A nanobody against YffB, mutation by mutation

The target is YffB, a putative HTH-type transcriptional regulator from Bacilli.

Target sequence: MKLSSGWEQSVYVLLILARLPENRTMSSIALANRLKVSPSYLKKIIKSLVDEGLLRSTPGKNGGFSLNKELHDISFYDVFLAIEGRGRIFQSQGLLQNFIGSESGKAKRCAITSALDEIENTLVRTLSNVSLAQVADETQYNYNLGYLDEWIDEMD

Starting nanobody, numbered sequentially rather than by an antibody scheme: QLQLVESGGGLVQAGGSLRLSCTASGSVYGMGWFRQGPGKEREFVAYINLYDGRTYYADSVKGRFTISRDNAKNTLYLQMNSLKSEDTAVYYCAASNSPMSRDKVWGKGTRVTVSS

A model of the two together, with the target as the first chain:
């Protein structure tokens, strides 16, 4: 199992949009060109982010996309849900009963399912504890964003 | 309107210490210190995210400077230890309403001079 490339692209889209001046928007094509990624794939990613309430779409000729939440209100888990979908990460096939060959084990806890549940719960907790604001602050204060700012100003 | 007032600047010998203060007139999401040395561009010094308390420092000041805030007094501090002549600058308090935003509210600045 792998996290999709859409997850990483989503994080950088959110960071770029957070850097925009107030009330500015940006097109999916401009974002795809900046990140040097597939425009059609990025459009799908952006649609998922809009559908989950992380981005706002503004219609019209001068429209585009902008943040719909402050970055401190967005966790890695929120992005994970938007891109990878809601629901269980691991699905049990219920094979324990077939392996044992006995109905007397139906109510017993499966060691395999218990381990997978623990892995899933740990993943969710870890992702929930990382905010996009932390990522943004580390990016802004550890790297020179001067070229990004110039590019944003040119797209004006 | 949000206003920021710095204090605590002055003359100090190399190796000495100073503590800068910045009082904000309202609530903000993050506060920091920037400085502008003679003939130089304004540069980042330190930042504290007031939402989660995380701090960030320019490499040139790591281990020597400490940023902190007194929430009861709505005051930001910069403790500057082991000062060097290259720390001579006007120090500005700045406030931000969001991460990544380039829009900041600036104080008037307080001068720090480090003599050899």
């Amino acid at each position: 199992m792998k996290l999709s490339s859409g997850w990483e692209q989503s994080v950088y889209v959110l960071l770029i949009l957070a850097r925009l001046p107030e009330n500015r928007t940006m097109s999916s094509i401009a974002l795809a060109n900046r990140l040097k990624v597939s425009p059609s794939y990025l459009k799908k990613i952006i649609k998922s982010l809009v559908d989950e309430g992380l981005l706002r779409s503004t219609p019209g000729k001068n429209g585009g996309f902008s943040l719909n939440k402050e970055l401190h209100d967005i966790s890695f888990y929120d992005v994970f849900l938007a891109i990878e979908g809601r629901g269980r990460i691991f699905q049990s096939q219920g094979l324990l009963q077939n392996f044992i060959g006995s109905e007397s084990g139906k109510a017993k806890r499966c060691a395999i399912t218990s381990a997978l549940d623990e892995i899933e719960n740990t993943l969710v907790r870890t992702l929930s504890n990382v905010s996009l604001a932390q990522v943004a602050d580390e990016t802004q204060y550890n790297y020179n964003l001067g070229y990004l700012d110039e590019w944003i100003d040119e797209m004006d | 309107q949000l206003q920021l007032v710095e204090s605590g600047g002055g003359l100090v010998q190399a190796g000495g210490s100073l503590r800068l203060s910045c009082t904000a007139s309202g609530s903000v999401y993050g506060m920091g210190w920037f400085r502008q040395g003679p003939g130089k561009e304004r540069e980042f010094v330190a930042y504290i995210n007031l939402y989660d308390g995380r701090t960030y420092y320019a490499d040139s000041v790591k281990g020597r400077f400490t940023i902190s805030r007194d929430n009861a007094k709505n005051t930001l501090y910069l403790q500057m230890n082991s000062l060097k002549s290259e720390d001579t600058a006007v120090y500005y308090c700045a406030a931000s309403n969001s991460p990544m935003s380039r829009d900041k509210v600036w104080g008037k600045g307080t001068r720090v001079t480090v003599s050899s």

All structures and outcomes here are computed predictions, and none has been checked by experiment.

(1) The first variant is M100Y+R102N, in the binder's CDR3 loop. M100 nestles against target L15, A18, R19, A136 and L145, and its backbone hydrogen-bonds to R19 and Q140. Binder R102 lies against target R19 and forms salt bridges with D149 and D153. Predicted binding is far weaker, and the starting design remains the incumbent, the best so far. No reliable bound pose emerges. A rigid ring may fit poorly where flexible methionine sat, and asparagine cannot form salt bridges, but the two effects cannot be separated here.

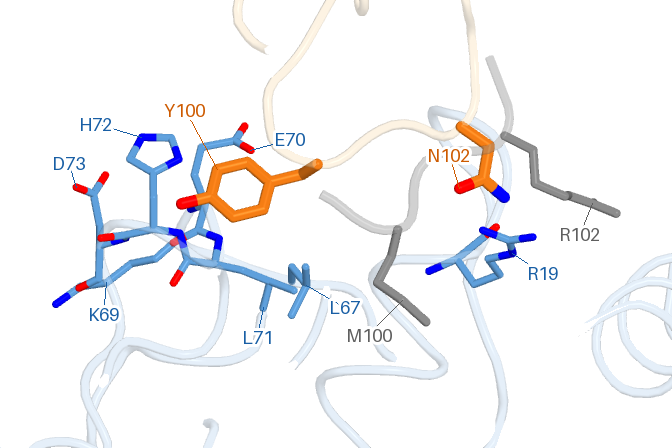
M100Y+R102N laid onto the earlier pose near target R19, E70, L71 and H72, with old side chains gray, new ones orange and target residues blue. Only one of the repeated predictions is pictured each time, with dashes for its possible hydrogen bonds; the description keeps to bonds found in a majority of the models.

(2) K104R changes a lysine late in the binder's CDR3 that only grazes target Q140 and Y141. Predicted binding is essentially unchanged, so the incumbent stays. Arginine brushes the same residues just as lightly, and keeping the charge without adding a contact apparently makes little difference.

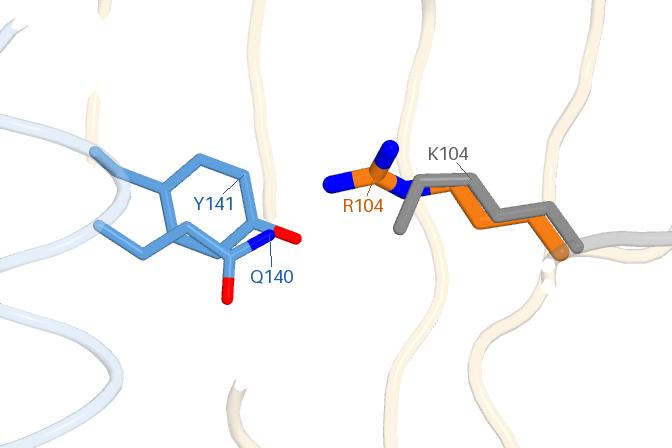
K104R beside target Q140 and Y141.

(3) R102Y replaces only the binder arginine that pairs with target D149 and D153, close to the like-charged R19. The result is much weaker predicted binding, with no dependable placement on the target. Tyrosine would remove any repulsion from R19, but the attraction to the aspartates probably matters more.

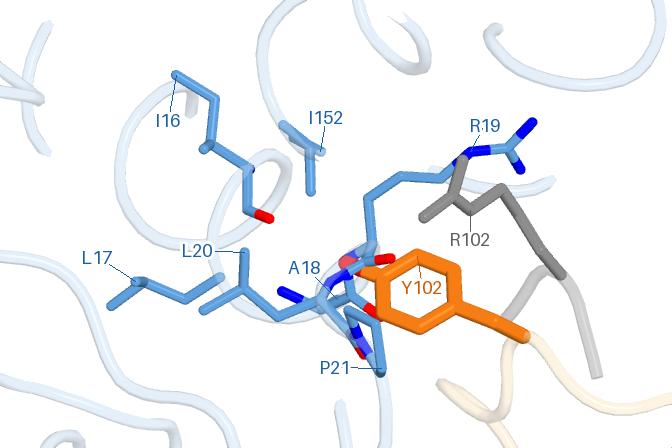
R102Y overlaid on the earlier pose, near target A18, R19, L20 and I152.

(4) S101W puts tryptophan between binder M100 and R102, where serine makes only glancing contact with target A18, R19 and Q140. Predicted binding becomes far weaker. The complex has no convincing pose, which suggests that this stretch of loop has no room for a large ring. A lightly touching residue does not necessarily have free space around it.

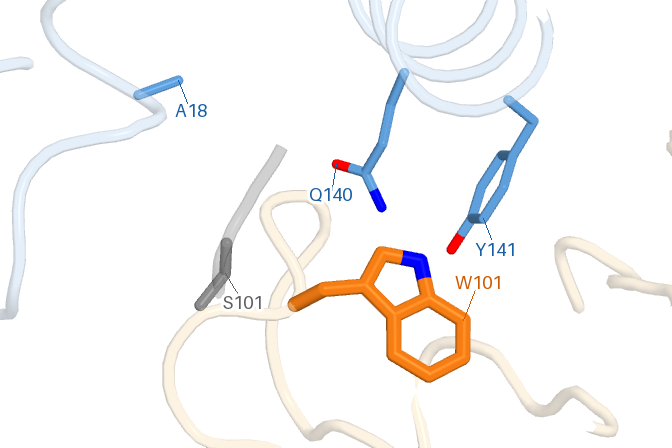
S101W superimposed on the earlier pose, with target A18, Q140 and Y141.

(5) S101D+R102L alters both that binder serine and the arginine that reaches target D149 and D153. The pair gives much weaker predicted binding and no trustworthy bound arrangement. Leucine cannot keep the salt bridges, and aspartate brings negative charge toward an already acidic patch. Either could be responsible, or both.

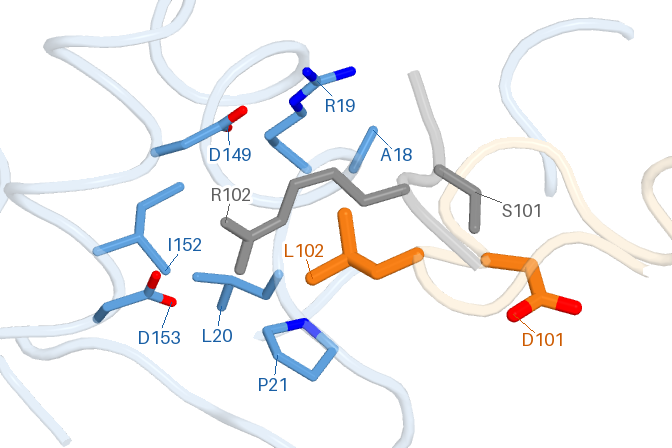
S101D+R102L laid onto the earlier pose, near target A18, R19, D149 and D153.

(6) Y51S+P99I spans two binder loops. Y51 in CDR2 rests on target H72, while P99 in CDR3 sits against target L71 and A133. Predicted binding is far weaker than the incumbent's, and the pose is too uncertain to assign contacts. Serine gives up an aromatic surface, and losing proline may loosen the backbone next to binder M100, though neither mutation is tested alone.

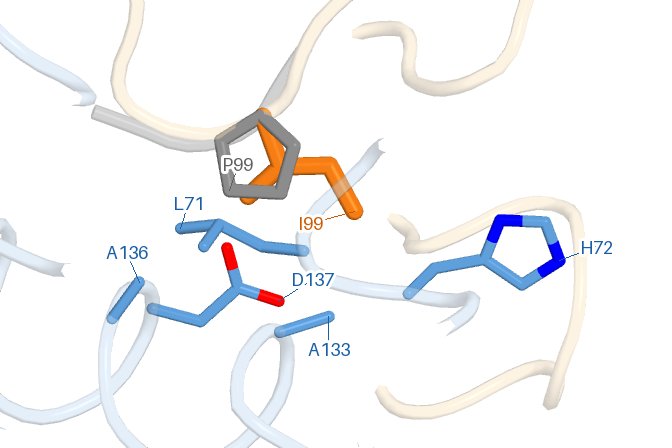
P99I among target L71, H72, A133, A136 and D137.

(7) R54L+R102Y exchanges two binder arginines: R54 in CDR2, which leans on target Q134, and R102, the partner of target D149 and D153. This variant has much weaker predicted binding and cannot be placed reliably. Since R102Y alone already causes a large drop, it says little about leucine at position 54.

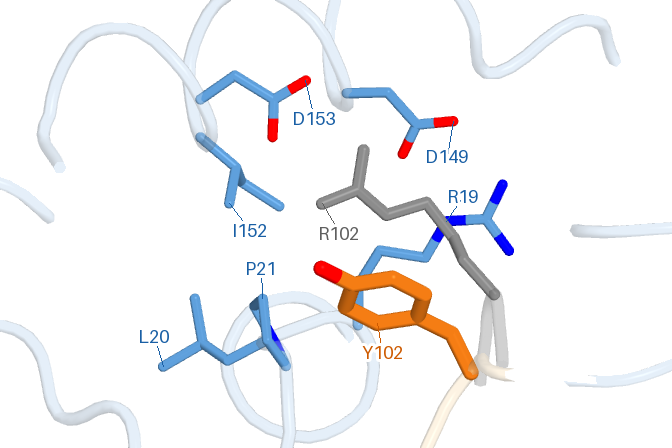
R102Y overlaid on the earlier pose, with target R19, D149, I152 and D153.

(8) S98K lengthens a binder CDR3 residue that only skims E70, in a loop of the target. Predicted binding is stronger, and this variant becomes the incumbent. K98 lies along E70 and forms a salt bridge with it, while binder Y29 gains contact with target D137. Lysine likely supplies the reach and the positive charge that serine lacks for engaging this glutamate.

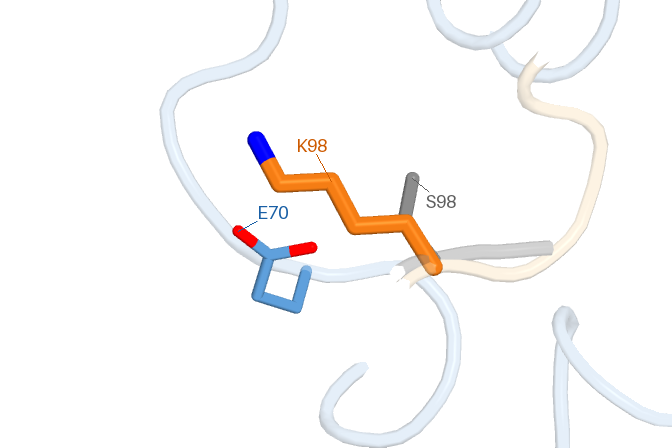
S98K next to target E70.

(9) R102K, made with K98 in place, keeps the positive charge of the binder residue that bridges to target D149 and D153. Predicted binding comes out weaker, so arginine stays. Lysine still touches target R19 and D149 but forms a salt bridge only with D153, and binder K98 loses its hold on target E70. Charge alone seems insufficient: arginine's broad guanidinium group is probably better at spanning the aspartates, which lie a helical turn apart.

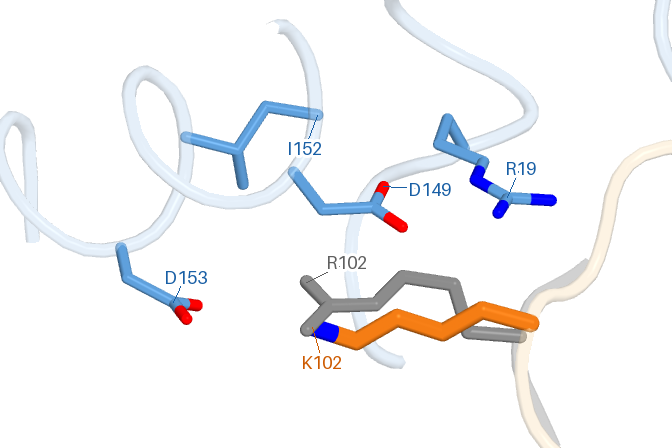
R102K with target R19, D149, I152 and D153.

(10) R102Y is now tried on the K98 incumbent, again replacing the binder's link to target D149 and D153. Predicted binding is far weaker, and no well-defined complex results. The added salt bridge to target E70 evidently cannot compensate. Lysine's milder penalty at position 102 fits the idea that charge matters most there, with shape adding to it.

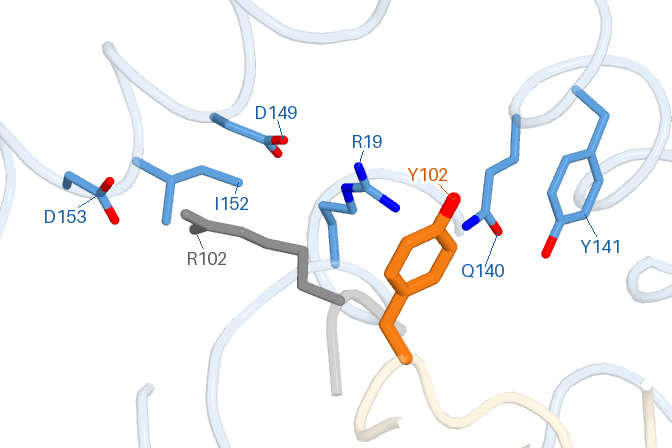
R102Y superimposed on the earlier pose, near target R19, Q140, D149 and D153.

(11) S101I places a branched, hydrophobic side chain at the binder serine that lightly brushes target A18, R19 and Q140. Much weaker predicted binding follows. Isoleucine only grazes R19, and the backbone of binder M100 loses its hydrogen bond to target Q140. These modest changes do not fully explain so large a drop, but as with tryptophan, extra bulk may disturb how the loop sits.

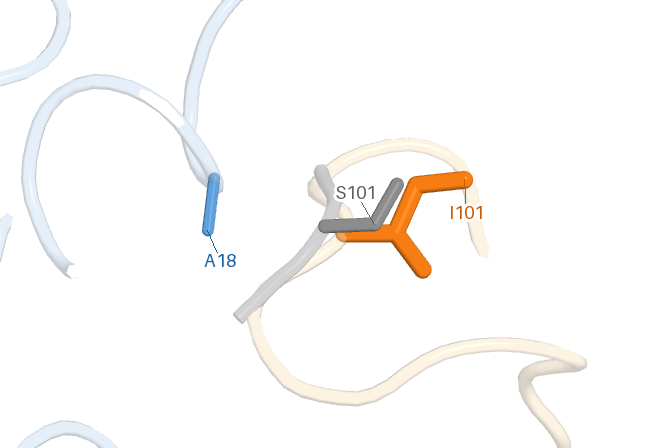
S101I beside target A18.

(12) N49Y swaps an asparagine at the start of the binder's CDR2, which hydrogen-bonds to D137 on a target helix. The mutation leaves predicted binding far weaker, without a credible pose. Tyrosine can also donate a hydrogen bond, but its hydroxyl sits much farther from the backbone, so it probably overshoots the aspartate while its ring crowds the helix.

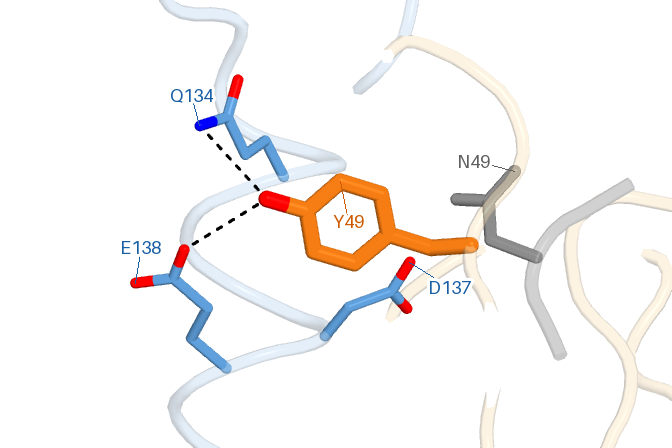
N49Y near target Q134, D137 and E138.

(13) S96Q extends a serine near the base of the binder's CDR3 that has no lasting contact with the target. Predicted binding gets stronger, and Q96 joins K98 in the incumbent. The glutamine hydrogen-bonds to target Q140 and Y141, and binder K98 picks up a salt bridge with target E22. The longer polar side chain appears to cross a gap that serine cannot.

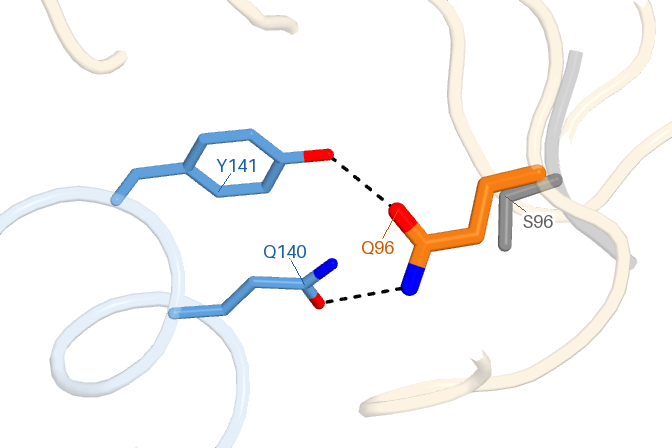
S96Q with target Q140 and Y141.

(14) V28S+K104R combines a change at binder V28, a CDR1 residue with no persistent target contact, with one at the lysine that skims target Q140 and Y141. Together they make predicted binding stronger, and both are carried forward. S28 still makes no steady contact, R104 hydrogen-bonds to Y141, and the backbone bond from binder M100 to Q140 is lost. The new bond is a plausible reason for the gain, yet K104R made no real difference in variant 2. Binder Q96 may now help position the arginine, or S28 may act indirectly, so neither mutation can take sole credit.

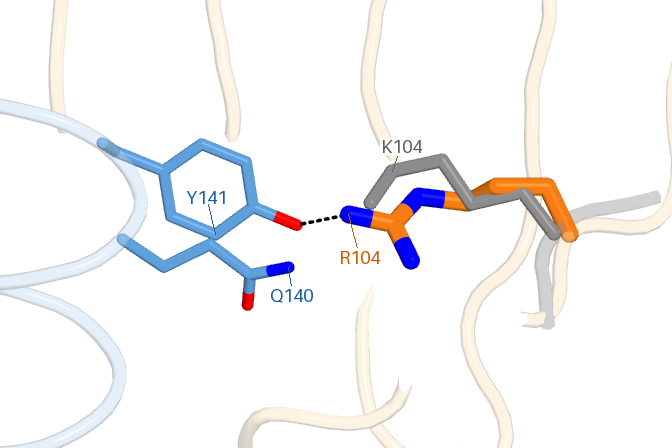
K104R alongside target Q140 and Y141.

(15) Q96Y puts an aromatic ring in place of the binder glutamine that hydrogen-bonds to target Q140 and Y141. Predicted binding is weaker, and the incumbent keeps Q96. Tyrosine rests against Y141 and hydrogen-bonds to it, but no longer bonds to Q140. The bonds from the binder's S101 backbone to Q140 and from its R104 to Y141 also disappear. The added packing seems a poor trade for this polar network.

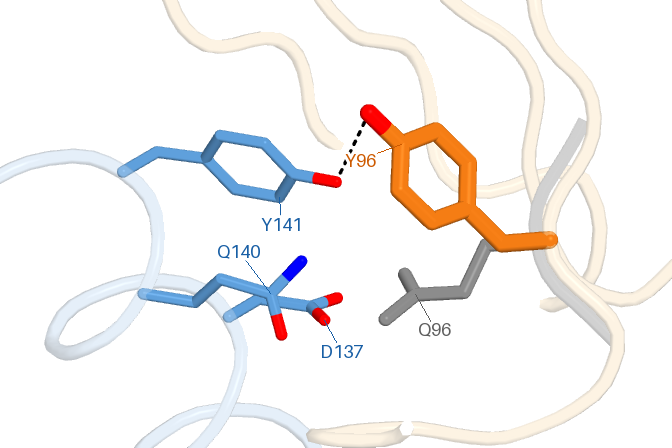
Q96Y near target D137, Q140 and Y141.

The best design overall is variant 14, which carries V28S+S96Q+S98K+K104R. Its predicted binding is far stronger than that of the starting nanobody, and its interface is modelled with confidence.

Final sequence: QLQLVESGGGLVQAGGSLRLSCTASGSSYGMGWFRQGPGKEREFVAYINLYDGRTYYADSVKGRFTISRDNAKNTLYLQMNSLKSEDTAVYYCAAQNKPMSRDRVWGKGTRVTVSS

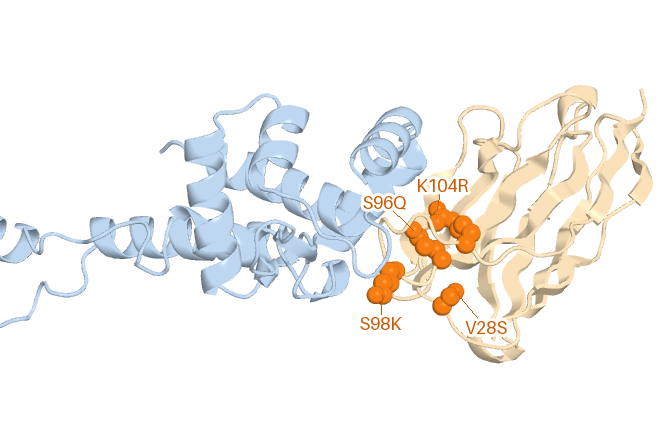
The whole final complex, with the target pale blue, the binder pale orange and the side chains that differ from the start as orange spheres.

Against YffB, the predictions favor a CDR3 with a hydrophobic center flanked by positive charges. Binder P99 covers target L71 and A133, and binder M100 fits among target L15, A18, R19, A136 and L145, although neither is mutated alone. On one side, lysine at binder position 98 pairs with target E70. On the other, arginine at 102 spans target D149 and D153 and outperforms every replacement tried. Position 101 does best as a small serine, whose backbone bonds to target Q140.

Along the target helix bearing D137, Q140 and Y141, the predictions favor polar side chains of suitable length: asparagine at binder position 49, glutamine at 96 and, less certainly, arginine at 104. Binder Y29 and R54 also engage target D137, by a hydrogen bond and a salt bridge respectively, while binder F44, Y47 and Y56 provide aromatic packing around target Y141. The changes to avoid, by these predictions, are removing the charge at binder position 102, adding bulk at 101, and replacing the hydrogen-bonding amides at 49 or 96 with tyrosine.